The starting design is a 76-residue helical minibinder directed at an arsenate reductase family protein from Pareuzebyella sediminis.

Target sequence: MPEIATSEWEIVLFYNPNHPGSQKTLAYAMGEGLPLRDVDIIKNQFTGTQLEELAGRLGLPIDGLVNKEHPHYDKHYANADFDDEGWIKIMRKNPVLIKEPIAIRGHKAIIVNTPSDLSRL

Starting binder: SPRSYRELARRALRVLRAIPDDSDEFGELVDAVEAFANDTEEDPGDEDVFYQLLWLAIEFARENGRLADLPAALRA

The two are predicted to dock like this:
């Protein structure tokens, strides 16, 4: 079984309920009637293997999941030289640093920049 | 045909009116959704206002175990 359960029949939306971009994306998906399963990434900590799978589905290195424009990153990690395990530990400790929202349908994953990006799935 | 955001707000309002929440914050949301739904003039900002209101509705519906009622009402 994959570490992240997905299907062709629904969009899985990983979101942060405290961020306006995530808020708008979730509301848009619901208002458009898209088949949706939402996952609050602050309350539901990713495992290390889930982060590896997520990066792989997005076609990114593991540190590609980190929002390096986040003030917390700039304050604490701007000079860091971590390996993959190090980045995983940082993201698990600081889920606000994970790029969001992320949407997955079947085998296709995207980082959502605007809600209409969901049409690509 | 495309649905208006005001019609969608009226559908969401039916779900909100079934929620037994007596907080001032919830009352303010219900009043705002009702005002939006009943406004006689559509304008270019309606989408943004609707999704801001819908996000708040989602949070209250989730807290009250009624989240599934929102997509059902919006599809009707």

The binder lays its third and fourth helices against a mostly helical patch of the target. On helix 3, Y51 rests against target A27 and Y28, L54 against A27, W55 against Y15, P17, Q23 and L26, and I58 against L26, A27 and M30. From helix 4, L67, L70, P71 and L74 gather around target M30.

Polar contacts border this core. Binder D48 forms a salt bridge with target K24, Y51 hydrogen-bonds to E32, and R62 makes both a hydrogen bond to Y15 and a salt bridge with D38.

All structures and outcomes here come from computation, and none has been measured experimentally. Each design edits the baseline, meaning the best design so far, and is compared with it.

## Design 1: Y51N and L74I

Pairing Y51N with L74I sharply decreases predicted affinity. The binder can no longer be placed reliably on the target. Asparagine lacks the ring that covers target A27 and Y28, and isoleucine reshapes the contact with M30, so either edit could be responsible.

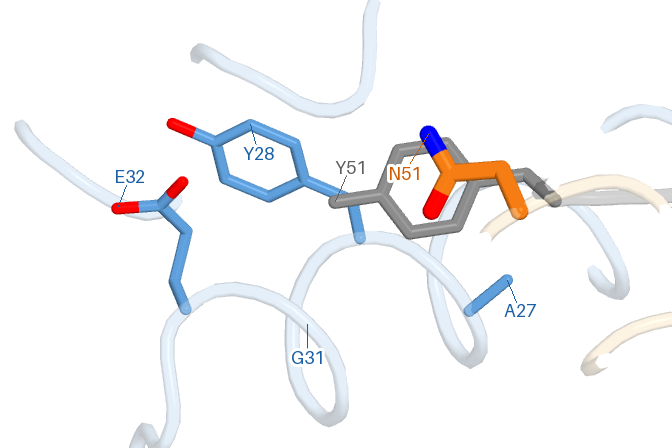
Y51N near target A27, Y28, G31 and E32, with the old side chain gray, the new one orange and target residues blue. Throughout, dashed lines are the polar contacts of just the one model drawn; the description keeps to bonds found in a majority of the models.

## Design 2: L54V

With L54V, predicted affinity decreases. Leucine sits against target A27, whereas valine leaves the binding pose uncertain. Alanine offers only a methyl group, so the binder probably has to supply the reach, and valine is a carbon shorter.

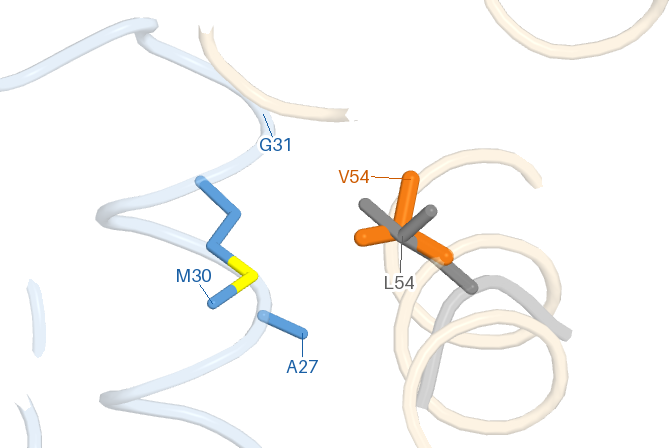
L54V beside target A27, M30 and G31.

## Design 3: W55Y

W55Y increases predicted affinity and becomes the baseline. Tyrosine keeps tryptophan's contacts with target Q23 and L26 but gives up Y15 and P17, while binder I58 loses L26. These losses do not explain the gain, though the smaller ring may fit this partly polar spot more comfortably.

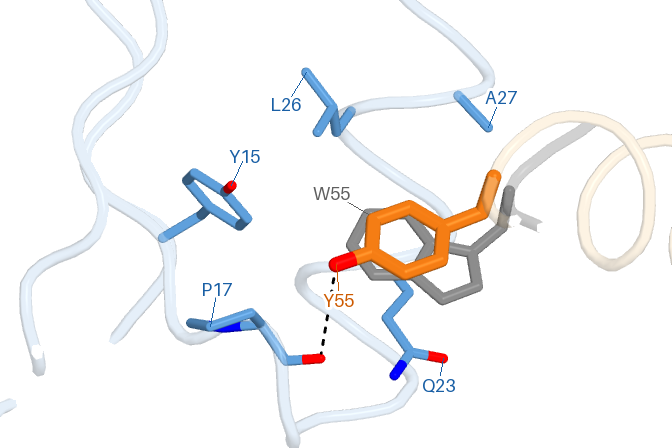
W55Y among target Y15, P17, Q23, L26 and A27.

## Design 4: Y51V and E59I

Predicted affinity falls when Y51V and E59I are combined. In this baseline Y51 spans target K24, A27 and Y28, and valine misses A27. E59 only grazes target Y15 and L26, and isoleucine finds no lasting partner.

Elsewhere, binder R62 gains a hydrogen bond to Y15, but Y55 loses L26, and E47 meets Y28 while approaching the like-charged target E32. Poorer packing and repulsion may both contribute.

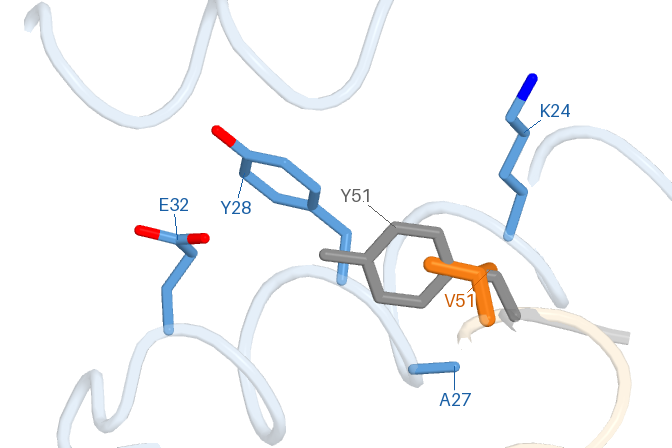
Y51V with target K24, A27, Y28 and E32.

## Design 5: R3K and R62L

R3K together with R62L causes a large decrease in predicted affinity, and no dependable pose emerges. In the baseline, R3 hydrogen-bonds to the backbone of target G31 and R62 pairs with D38. Lysine keeps the charge at position 3, while leucine cannot form a salt bridge, making R62L the likelier cause, though it is not tested alone.

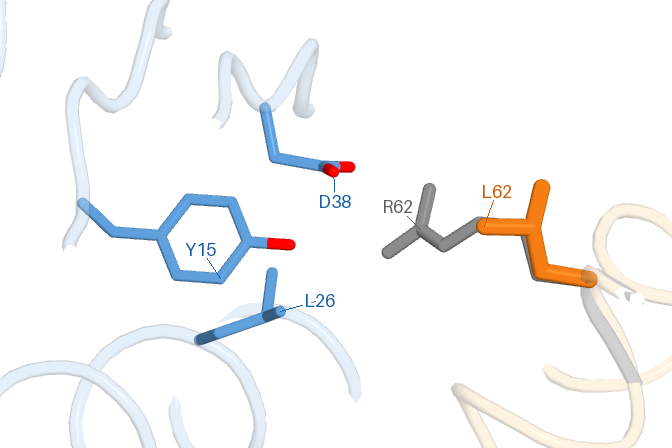
R62L overlaid on the earlier pose, near target Y15, L26 and D38.

## Design 6: L54G and L74M

The edits L54G and L74M lower predicted affinity steeply. Where the binder sits becomes unclear. Glycine removes the side chain that meets target A27 and tends to destabilize helices, a plausible cause given the valine result. Methionine replaces a leucine that here only brushes M30 and G31, and its share is unknown.

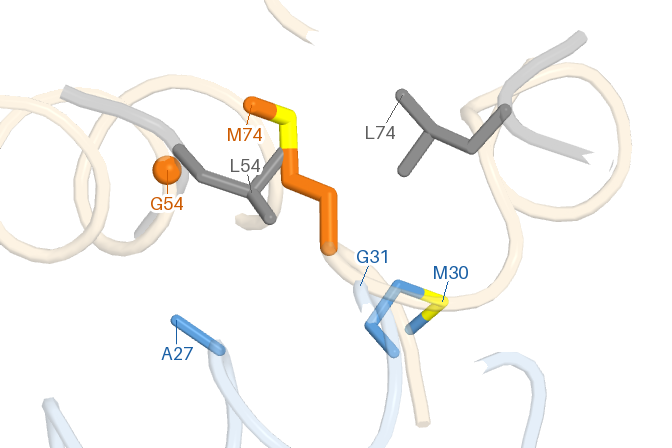
L54G and L74M overlaid on the earlier pose, by target A27, M30 and G31.

## Design 7: P2R

P2R leaves predicted affinity essentially unchanged, and the baseline stands. Neither proline nor arginine holds a steady target contact from this loop. Binder I58 regains target L26 and R62 hydrogen-bonds to Y15, with no net benefit.

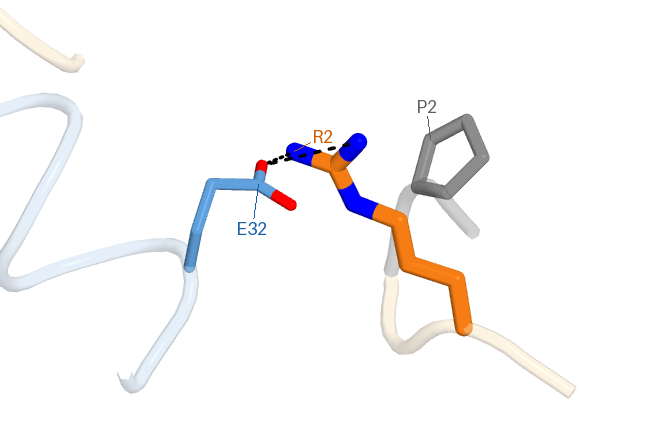
P2R near target E32, with the old binder overlaid on the new pose.

## Design 8: Y55S

Y55S decreases predicted affinity. Serine still meets target Q23 but loses L26, suggesting that this position needs enough bulk to reach the leucine. New contacts from binder Y51 to G31, I58 to L26 and R62 to Y15 do not compensate.

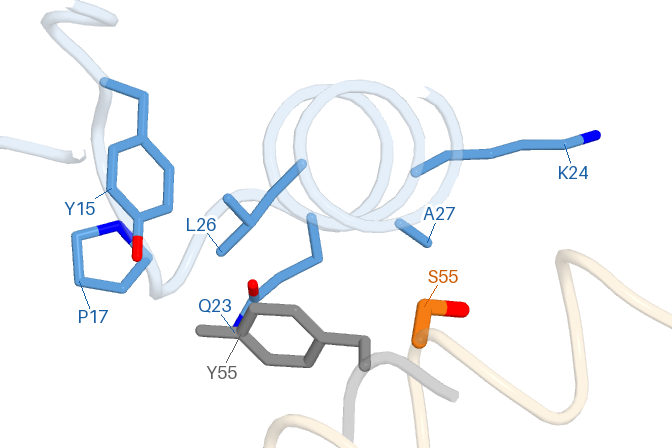
Y55S among target Y15, P17, Q23, K24, L26 and A27.

## Design 9: P2R and E47D

When P2R is joined by E47D, predicted affinity increases, and both edits enter the baseline. R2 now forms a salt bridge with target E32, where proline had no steady contact. D47, like the glutamate before it, only skims target K24. The I58–L26 and R62–Y15 contacts also return.

Since P2R alone is neutral, E47D appears to matter, either by itself or through the pairing. The shorter acid may keep negative charge away from E32 and favor the arginine's approach.

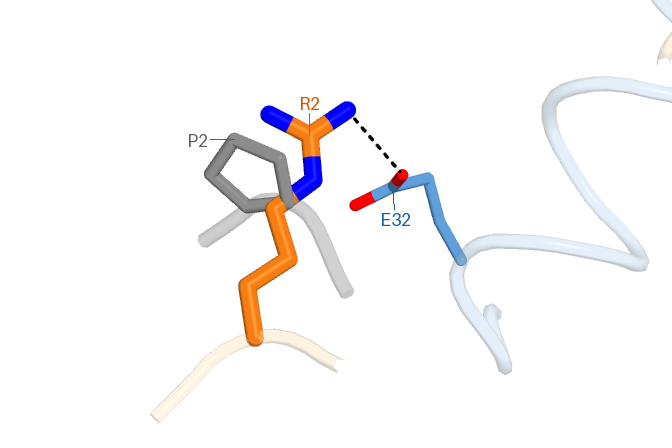
P2R and target E32, with the old binder overlaid on the new pose.

## Design 10: G45S

A decrease in predicted affinity follows G45S. Neither residue makes a lasting target contact, so the interface offers no explanation. This loop may need a backbone conformation that glycine adopts more easily.

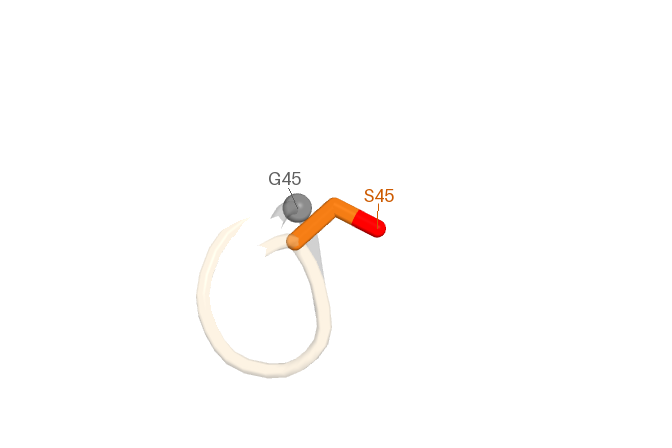
G45S, with no target residue close enough to be drawn.

## Design 11: P71E and L74P

Combining P71E and L74P greatly decreases predicted affinity. Both original residues touch target M30, and the variant has no reliable placement. Glutamate brings charge to a nonpolar cluster, and proline at 74 probably disrupts helix 4, but their effects cannot be separated.

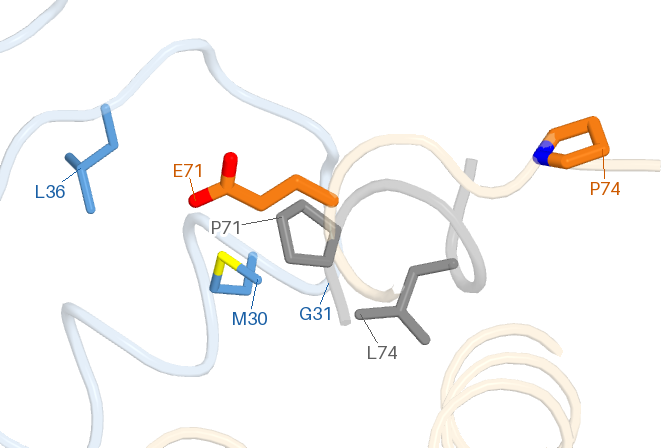
P71E and L74P near target M30, G31 and L36.

## Design 12: Y51I

Predicted affinity drops sharply with Y51I. Isoleucine still touches target K24, A27 and Y28, yet the pose shifts and binder D48 loses its salt bridge with K24. Touching the same residues is evidently insufficient. The flat tyrosine ring may set the angle of helix 3, which would also fit the valine and asparagine designs.

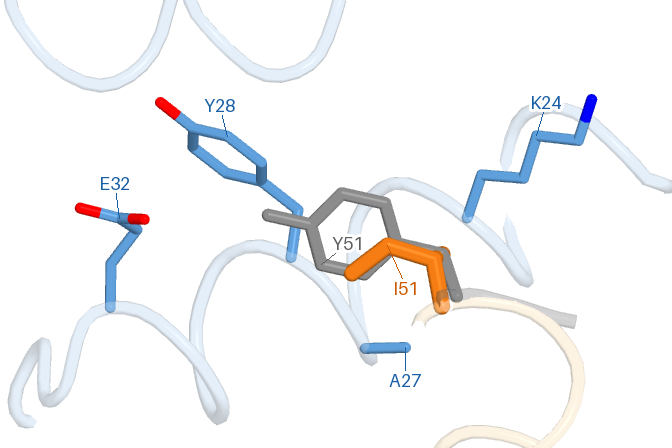
Y51I beside target K24, A27, Y28 and E32.

## Design 13: I58V

I58V brings a large decrease in predicted affinity. Isoleucine bridges target L26, A27 and M30, and with valine the pose becomes doubtful. Only one carbon is removed, suggesting that the center of the interface depends on a close fit.

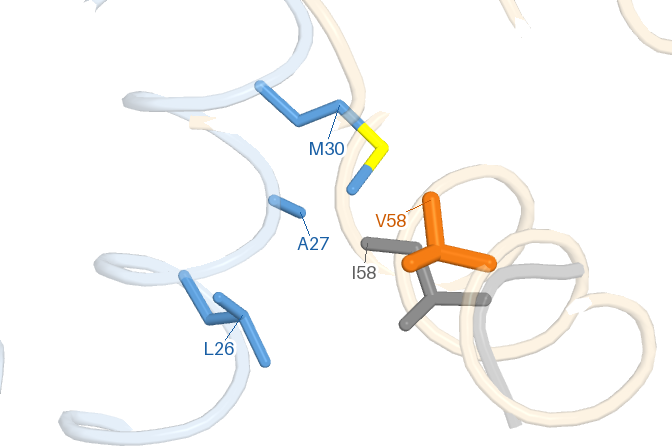
I58V overlaid on the earlier pose, facing target L26, A27 and M30.

## Design 14: L74A

After L74A, predicted affinity is far lower. Leucine lies against target M30, and the alanine variant cannot be positioned with confidence. The smaller side chain likely leaves a gap beside the methionine and may loosen the binder's own packing.

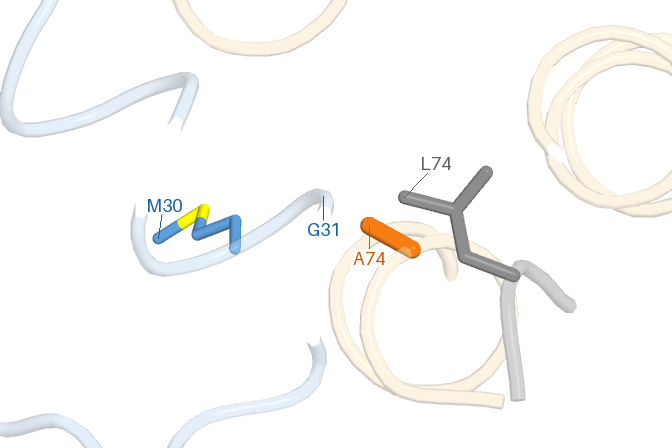
L74A next to target M30 and G31.

## Design 15: P20D

P20D raises predicted affinity and is carried forward. This loop position has no steady target contact before or after, so contacts do not account for the gain. An effect on the binder's loop conformation or overall charge is possible.

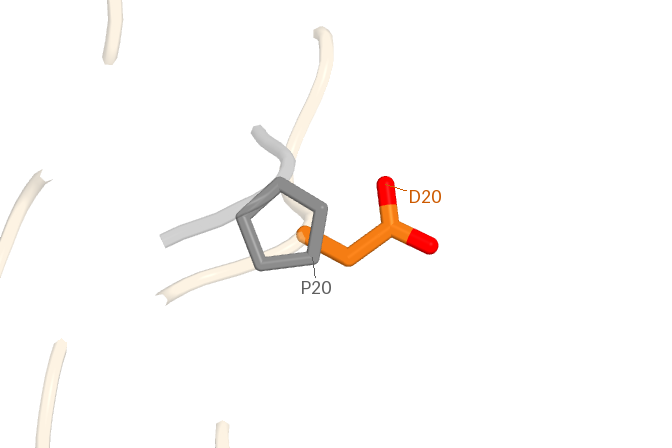
P20D, with no target residue near enough to show.

## Design 16: S1N and L70Y

With S1N and L70Y, predicted affinity decreases greatly. Position 1 still only grazes target E32, and Y70 meets M30 as leucine did, but the pose moves. Binder R3 gains packing and a backbone hydrogen bond with E32, and L8 reaches G31, while L54 loses A27. The bulkier tyrosine may push the binder off its central contact, although S1N cannot be excluded.

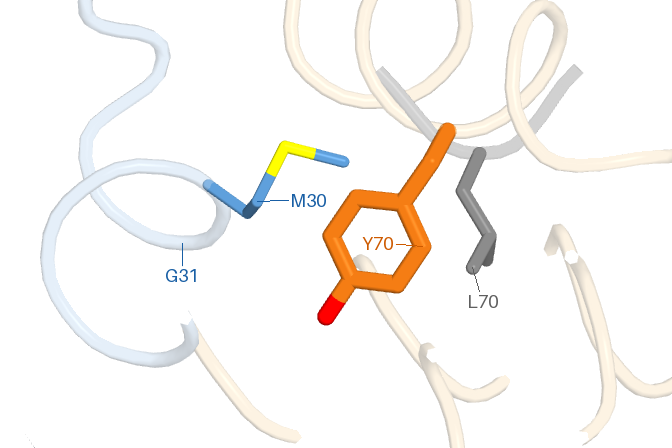
L70Y by target M30 and G31.

## Design 17: A68D and P71A

A68D plus P71A increases predicted affinity, and both edits are kept. Position 68 has no steady target contact either way, and A71 preserves proline's contact with target M30. Binder L67 now meets M30 too, and R75 reaches G33. Replacing proline may regularize helix 4, and aspartate may stabilize that helix's beginning, but neither is tested alone.

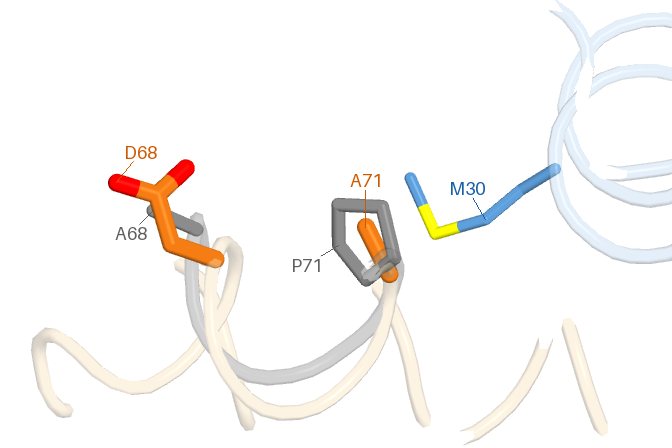
P71A and A68D, with target M30.

## Design 18: L54I and R62V

Predicted affinity decreases steeply on combining L54I and R62V, and no clear pose remains. Isoleucine changes the shape presented to target A27, while valine can make neither arginine's hydrogen bond to Y15 nor its salt bridge with D38. Either loss would fit the earlier results at these positions.

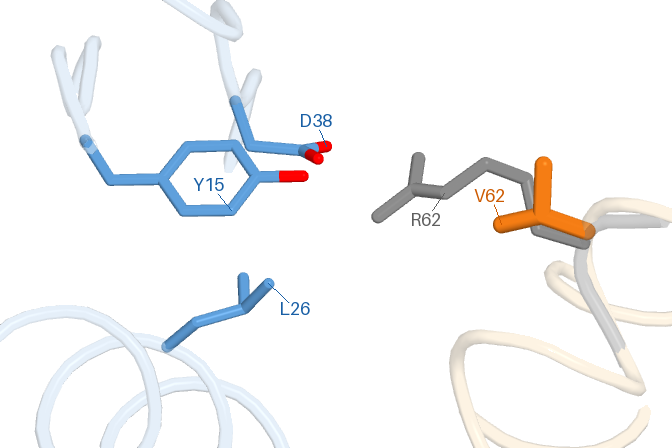
R62V overlaid on the earlier pose, near target Y15, L26 and D38.

## What the target favors

Design 17 is the best overall, carrying P2R, P20D, E47D, W55Y, A68D and P71A. Its predicted affinity is far above the starting design's, and its interface is modelled with confidence.

Final binder: SRRSYRELARRALRVLRAIDDDSDEFGELVDAVEAFANDTEEDPGDDDVFYQLLYLAIEFARENGRLDDLAAALRA

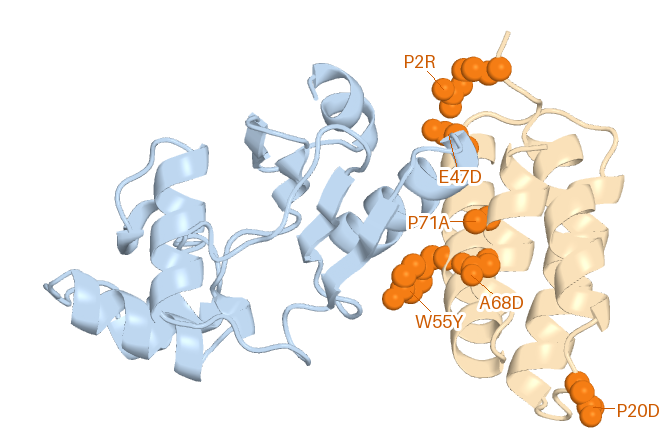
The final complex, with the target pale blue, the binder pale orange and side chains that differ from the start as orange spheres.

The predictions favor a closely fitted nonpolar core over target L26, A27 and M30. Binder L54 and I58 fill its center, while L67, L70, A71 and L74 surround M30 and R75 rests against G33. Tyrosine is preferred at 51, across target K24, A27 and Y28. It is also the best residue tried at 55, where it meets Q23 and L26 and, in the final model, hydrogen-bonds to the backbone of P17.

At the rim, the models favor complementary charges: binder R2 (with D47 present) for target E32, D48 for K24, and R62 for D38 and its hydrogen bond to Y15. Away from the interface, they prefer G45 and D20.

The predictions argue against shortening L54, I58 or L74, or giving up the ring at 51 or 55. On the weaker evidence of paired edits, they also disfavor a nonpolar residue at 62, extra bulk at 70, and charge at 71 or proline at 74.